# Tuning a minibinder against a Yarrowia LYR protein

A tyrosine stands on one helix of the target, offering a broad aromatic face between two glutamates. The target is the Complex 1 LYR protein domain-containing protein from Yarrowia, possibly just one domain of it, and the binder is an 89-residue, three-helix miniprotein. All structures and shifts in binding described here come from computation, not experiment.

Target: MFFARHASTLKSNKSLEHFVQAAAARQLWRDICKAAYTTPPTTRNELITYARTEFDRRKNESDILKIRYYISTGTKEFQTIAKNMGISL

Starting binder: MNVEAVRRQLERMADRMERLIEAFEEQGRRAELSEEEKERRRQLRGLAKKELAKLRAIIESGKFEPAEVLATVFTIIIIEAYIRVTLNS

Co-folded model of the target and the binder:
Amino acid sequence: MFFARHASTLKSNKSLEHFVQAAAARQLWRDICKAAYTTPPTTRNELITYARTEFDRRKNESDILKIRYYISTGTKEFQTIAKNMGISL
Amino acid sequence: MNVEAVRRQLERMADRMERLIEAFEEQGRRAELSEEEKERRRQLRGLAKKELAKLRAIIESGKFEPAEVLATVFTIIIIEAYIRVTLNS
Repeated sequence: MFFARHASTLKSNKSLEHFVQAAAARQLWRDICKAAYTTPPTTRNELITYARTEFDRRKNESDILKIRYYISTGTKEFQTIAKNMGISL
Repeated sequence: MNVEAVRRQLERMADRMERLIEAFEEQGRRAELSEEEKERRRQLRGLAKKELAKLRAIIESGKFEPAEVLATVFTIIIIEAYIRVTLNS
């Protein structure tokens, strides 16, 4: 419920940190999905299913931040490849 | 398109994934893993080997169709991230 979520966000520093991590996780997932839209949607269903399951299982802050770090590093490589193929992202 | 730059980038990525799969398998043989973790690792290795085979086929064909290349590269990056987190958890 809106009031409950808003109040919970303001209750403590730990609650705020978890809210920020949840937002970061949602943004990471949105970025993954957005990039996947450059490809045939049916070709990656198995990976997306696996990633969703593992993302939900790995709820601790350290794992989520590590996944973001590794994907962010790889995103630069992805962008370089796209550039060398003449594709603007 | 800079075909030679793209080919070299894809080859480096394929070689890196191959070494990462080997390291993942070696660690798994030495680790004491629950049956659930063994199954999760088996699924991730399957995804990695399948996508590596796709990348190798693209490199051998020399047909660098942008949507196929970028989808495969993106998928490899995600799989790498999950393998690395698993190795370091």

That tyrosine is target Tyr50, which meets binder helix 2. Helix 3 runs along a largely hydrophobic surface including target Phe78 and Ile67, while helix 1 lies near target Asn84. Every change is made in the binder, and each mutant is compared with the current lead, initially the starting design.

## 1. F74Y and A81N

With these helix 3 changes, computed binding goes down sharply. Tyr74 keeps the old phenylalanine's contacts with target Ala35 and Phe78 and adds Ile32, while residue 81 trades target Ile71 for Tyr70. Both bring polar groups to nonpolar surroundings, where shedding water may be costly.

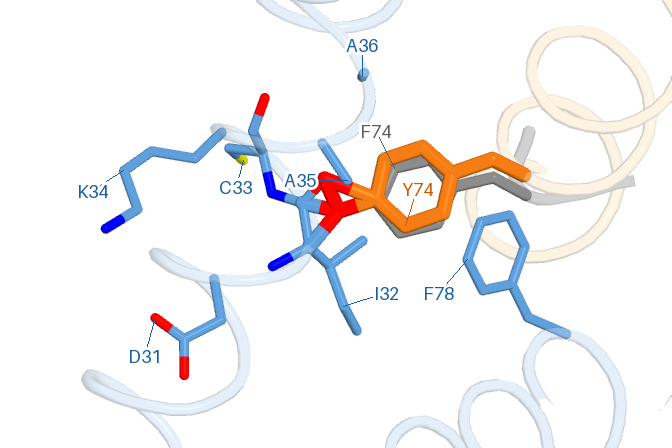
F74Y near target Ile32, Ala35 and Phe78, with the old side chain gray, the new one orange and target residues blue. In every panel, a dashed line is a polar contact in that particular model; some don't hold up in repeat predictions, and the text doesn't count them.

## 2. R40Q and V73L

Predicted binding is essentially unchanged. On helix 2, Gln40 removes a positive charge beside target Arg57 and adds contact with target Thr53. On helix 3, Leu73 covers target Phe78 and Ile81 as valine did. Neither change is kept.

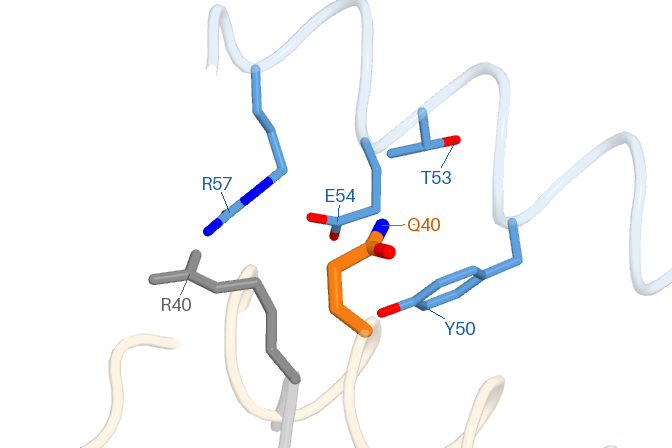
R40Q beside target Thr53 and Arg57.

## 3. V6L and N88S

This pair is computed to be about neutral and is set aside. Leu6, on helix 1, keeps target Met85 but loses Asn84. At the end of helix 3, the shorter Ser88 gives up asparagine's hydrogen bond to target Tyr70. These peripheral contacts appear dispensable.

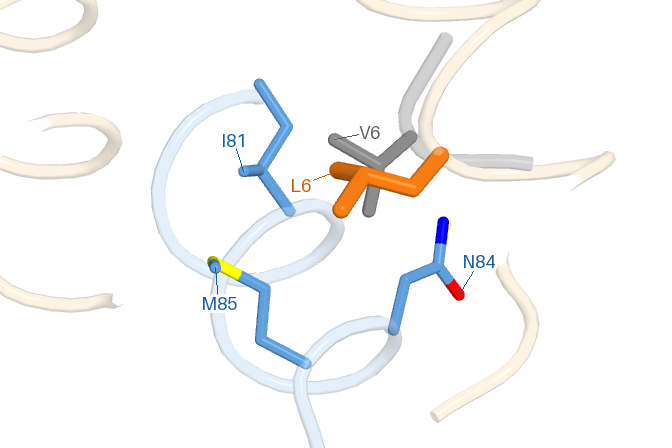
V6L near target Ile81, Asn84 and Met85.

## 4. F74A and Y82F

Predicted binding is improved, and this helix 3 mutant becomes the current lead. Ala74 gives up target Ala35 but still touches Phe78. Phe82 retains tyrosine's contacts with target Tyr50, Glu54 and Ile67 and adds Ala51 and Phe55. Without a hydroxyl, the ring may sit more comfortably in this mostly nonpolar pocket, though the credit cannot be divided between the changes.

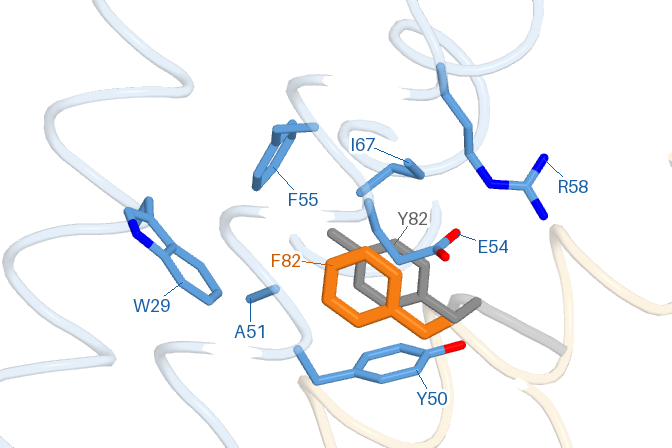
Y82F among target Tyr50, Ala51, Glu54, Phe55 and Ile67.

## 5. L10I and V85E

The combination is computed to be unfavorable. Residue 10, on helix 1, only grazes target Ile81 either way. On helix 3, Glu85 turns valine's packing against target Arg58 into a salt bridge, but also approaches negatively charged target Asp63. Binder Thr86 and Ser89 lose their hydrogen bonds to that arginine, so the new bridge may cost more than it returns.

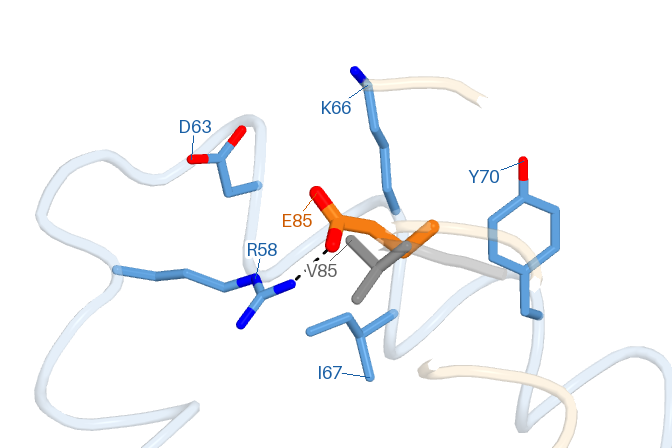
V85E among target Arg58, Asp63, Lys66, Ile67 and Tyr70.

## 6. R16E, R40A and A74F

Computed binding holds roughly level, and the current lead stays. Glu16 loses helix 1's salt bridge to target Glu77. In the current lead, Arg40 lies along target Tyr50 and Thr53, hydrogen-bonds to the Tyr50 backbone and pairs with Glu54; alanine abandons nearly all of this. The restored Phe74 reaches target Asp31, Lys34 and Ala35, perhaps offsetting those losses.

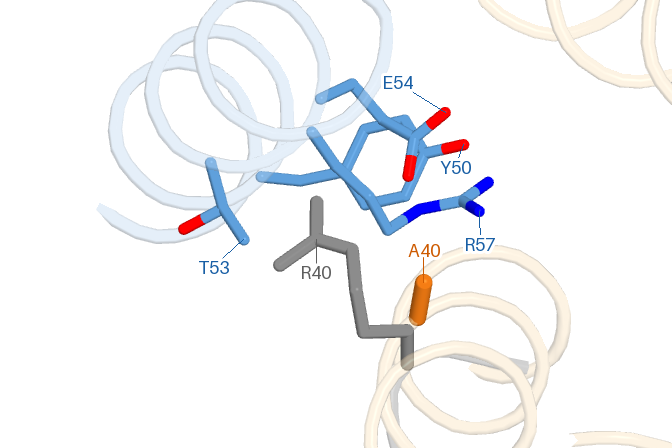
R40A near target Tyr50, Thr53, Glu54 and Arg57.

## 7. L44I, K50R and A57G

These helix 2 changes are computed to be favorable, and all three pass into the current lead. Ile44 rests on target Tyr50 as leucine did, binder Arg50 inherits lysine's salt bridge to target Glu46, and residue 57 has no lasting target contact before or after. Arginine's broad guanidinium group might pair better with the carboxylate, but the contacts do not explain the gain.

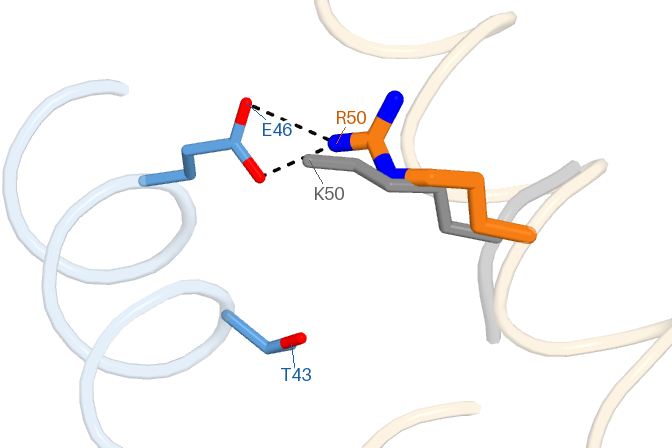
K50R beside target Thr43 and Glu46.

## 8. Q9A, R40T and A71M

Predicted binding is reduced. Ala9, on helix 1, cannot make glutamine's hydrogen bond to target Asn84, and Thr40 is too short to keep arginine's grip on target Tyr50 and Glu54. On helix 3, Met71 extends alanine's contact with target Thr38 to Thr39, apparently too little to compensate.

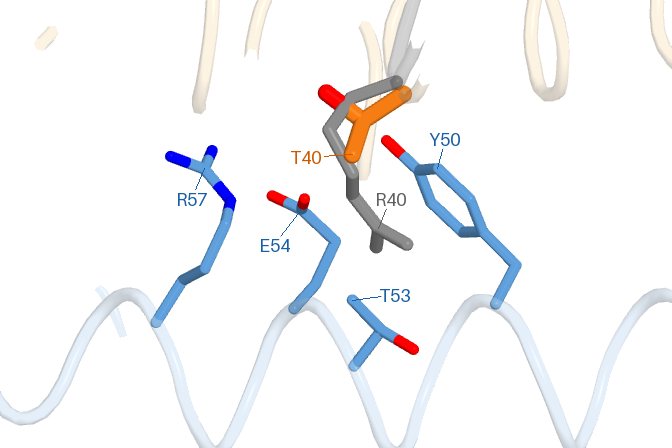
R40T near target Tyr50, Thr53, Glu54 and Arg57.

## 9. R50W, A74I and R84K

Here computed binding goes down. Binder Trp50 has no charge with which to hold target Glu46 and only brushes Thr43. On helix 3, Ile74 adds contact with target Ala35, and Lys84 lies against target Tyr70 as arginine did. The missing salt bridge is a plausible cause, although binder Arg40 also slips off target Tyr50.

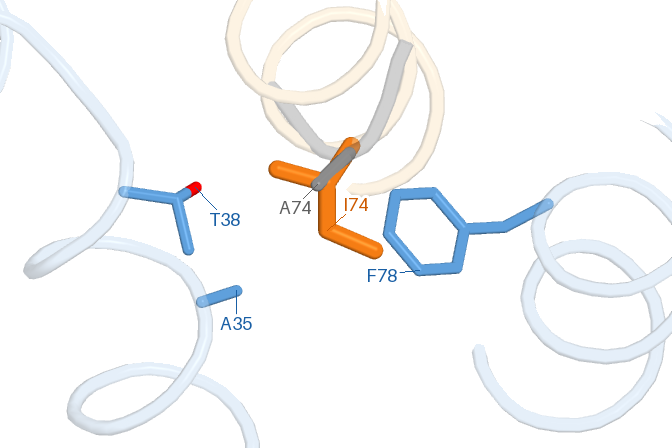
A74I near target Ala35, Thr38 and Phe78.

## 10. F82L and R84Q

The pair is computed to be strongly unfavorable. Leu82 stays in the pocket by target Tyr50 and Ala51 and touches Phe55, but loses Ile32 and Ile67. Gln84 preserves the contact with target Tyr70. Leucine is hydrophobic, yet it may be too small to span a space that the flat ring fills.

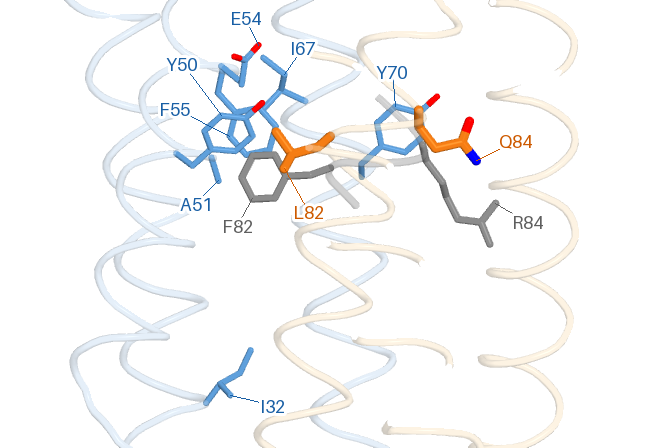
F82L and R84Q with target Ile32, Tyr50, Phe55, Ile67 and Tyr70.

## 11. R40A and L47K

Predicted binding is reduced for this helix 2 mutant. Where leucine simply touched target Glu46, Lys47 forms a salt bridge and also reaches target Tyr50. Ala40 again forfeits arginine's contacts with target Tyr50 and Glu54, this time with no added ring at 74. Binder Arg50 already pairs with that first glutamate, so another partner may add little.

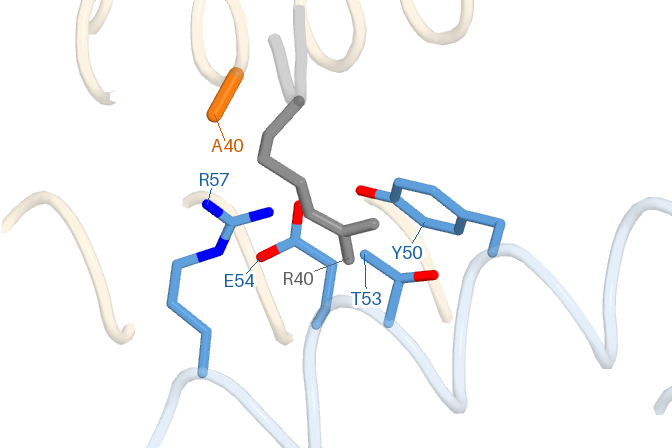
R40A facing target Tyr50, Thr53, Glu54 and Arg57.

## 12. R40E and E51M

Computed binding goes down steeply. Residue 51, further along helix 2, hardly meets target Thr43 in either form. Glu40 gains a salt bridge to target Arg57, but puts a negative charge beside target Glu54 and leaves Tyr50. The result suggests that matching the glutamate matters more than matching the arginine.

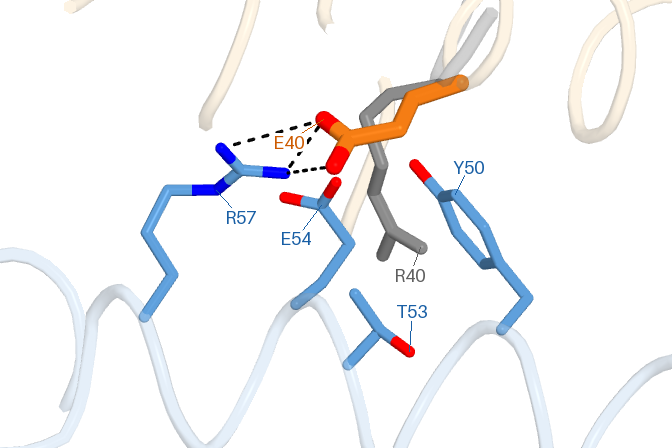
R40E near target Glu54 and Arg57.

## 13. L47V, R50Q and E51Y

Together these greatly reduce predicted binding. The shorter Val47 and uncharged Gln50 both let go of target Glu46, and Tyr51 finds no stable partner. Binder Arg40 also loses target Tyr50 and Thr53, so helix 2 seems to loosen well beyond the changed positions.

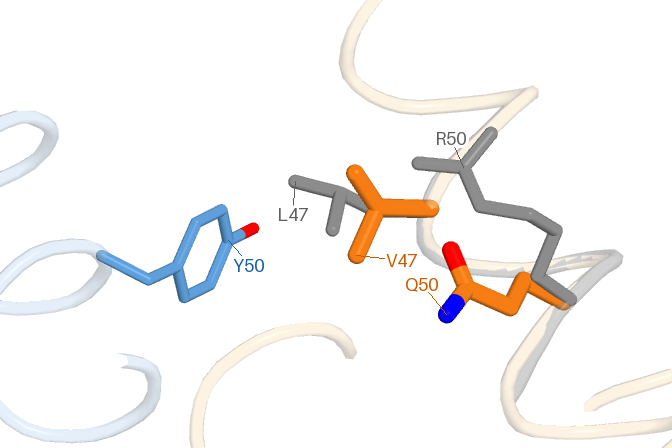
L47V and R50Q near target Tyr50, with the old binder overlaid on the new pose.

## 14. R40S, R84Q and N88S

This mutant is computed to be unfavorable. Ser40 hydrogen-bonds to target Glu54 but supplies neither arginine's charge nor its long packing surface. Gln84 stays on target Tyr70, while Ser88 loses hydrogen bonds to target Lys66 and Tyr70. N88S was tolerated in mutant 3, which points tentatively to the other changes.

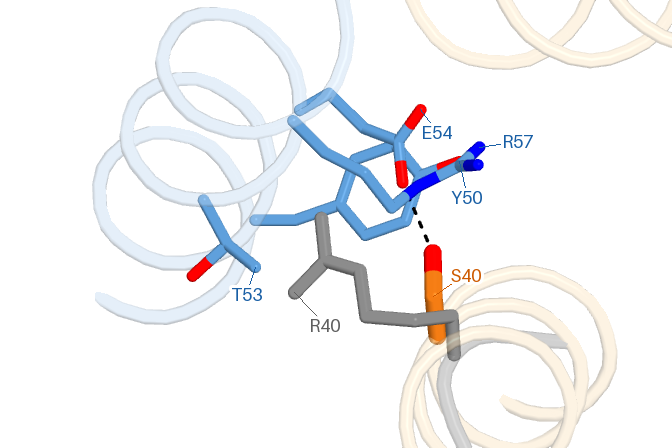
R40S near target Tyr50 and Glu54.

## 15. V6E and F82N

Predicted binding is reduced. Glu6 largely withdraws from valine's place on target Asn84 and Met85, and binder Asn2 and Gln9 lose their hydrogen bonds there. Asn82 hydrogen-bonds to target Tyr50 and Glu54 but gives up Ile32, Ala51 and Ile67. Polar contacts may replace only part of what the ring provides.

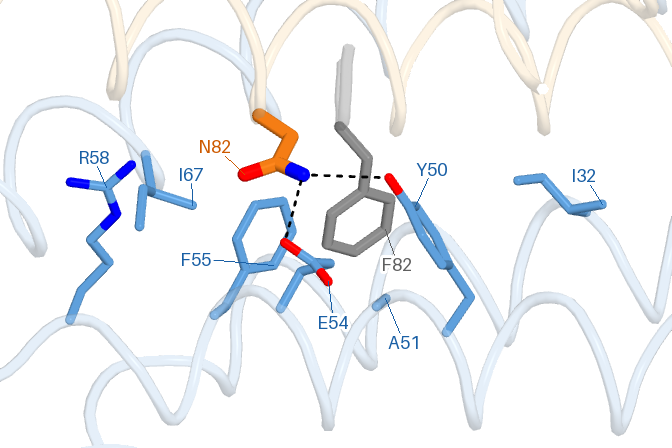
F82N among target Ile32, Tyr50, Ala51, Glu54 and Ile67.

## 16. Q9R, E65L and A74V

Predicted binding is much the same, so none is adopted. Arg9 exchanges the hydrogen bond to target Asn84 for packing on Thr80. Loop residue 65 only skims target Met85 either way, and Val74 adds target Ala35. Binder Arg40 leaves target Tyr50 here too, so that loss need not be costly by itself.

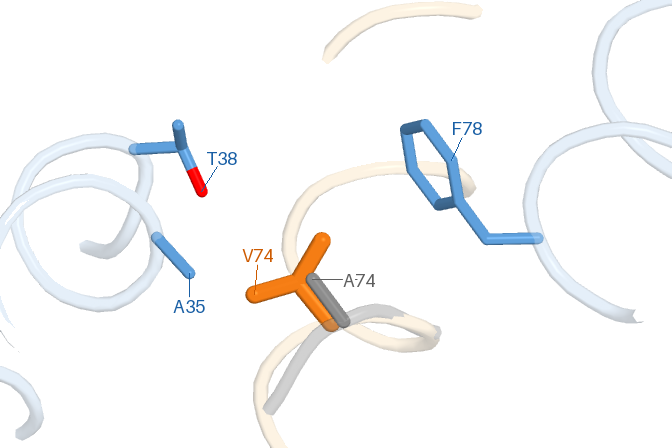
A74V near target Ala35, Thr38 and Phe78.

## 17. V6I, L47Y and A81F

Computed binding goes down by a wide margin. Ile6 keeps valine's contacts, whereas Tyr47 has only a faint hold on target Glu46. Phe81 leaves alanine's spot against target Ile71 for Phe55, Ile67 and Tyr70, and the whole binder shifts. A ring may be too bulky where the helices approach so closely.

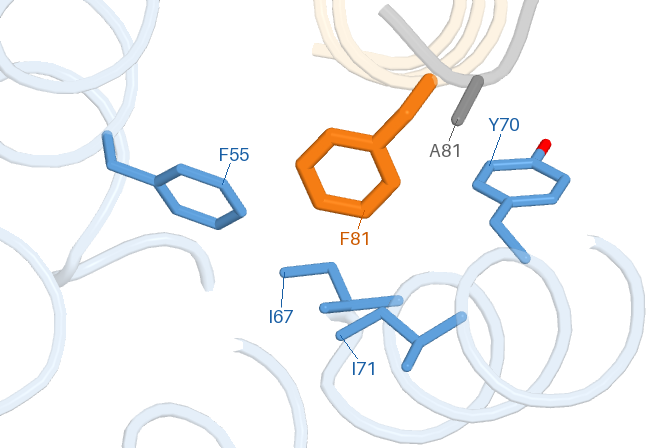
A81F among target Phe55, Ile67, Tyr70 and Ile71.

## 18. N2Y and A5G

These N-terminal changes leave predicted binding about unchanged and are not retained. Tyr2 keeps the backbone hydrogen bond to target Asn84, which needs no particular side chain, and adds packing against it. Gly5 gives up alanine's contact with the same residue.

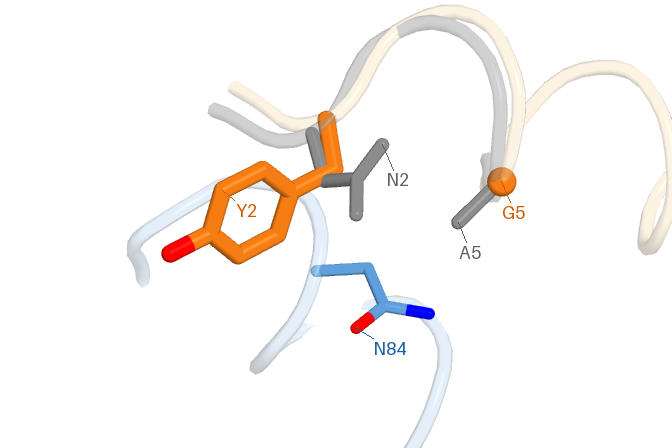
N2Y and A5G beside target Asn84.

## The resulting design

Mutant 7 is the best overall, carrying L44I, K50R, A57G, F74A and Y82F. Its predicted binding is much improved over the start, and its interface is modelled with confidence.

Final binder: MNVEAVRRQLERMADRMERLIEAFEEQGRRAELSEEEKERRRQIRGLAKRELAKLRGIIESGKFEPAEVLATVATIIIIEAFIRVTLNS

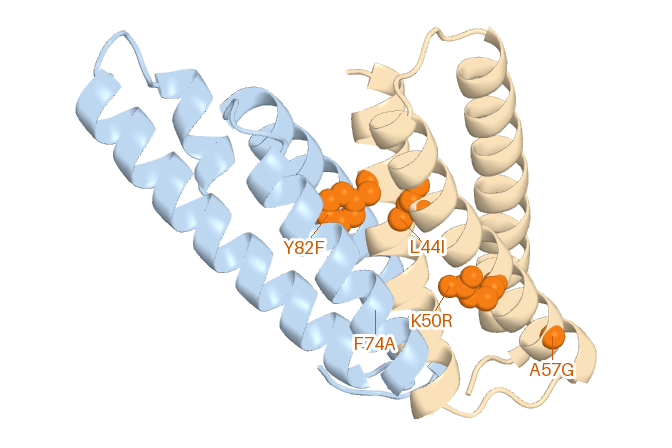
The final complex, with the target pale blue, the binder pale orange and side chains that differ from the start as orange spheres.

## What this target wants

Changes always came in groups, so preferences at single positions are inferences. The predictions favor a nonpolar face on binder helix 3: Leu70, Val73 and Ile77 around target Phe78, a small alanine at 81 against target Ile71, and valine at 85 against target Ile67. Phenylalanine appears best suited to position 82, in the pocket beside target Tyr50. Position 74 seems to accept nonpolar side chains of varied size.

On helix 2, the predictions favor aliphatic residues at 44 and 47, with long, positive side chains at 40 and 50 facing target Glu54 and Glu46. Arginine serves at both, although its replacement at 40 is sometimes tolerated. The binder's two ends look more forgiving.

The changes to avoid, on this computed evidence, are glutamate at 40 or 85, loss of the positive charge at 50, bulk or polarity at 81, and leucine or asparagine at 82. A new salt bridge is a poor trade when it brings like charges together or disrupts the contacts around it.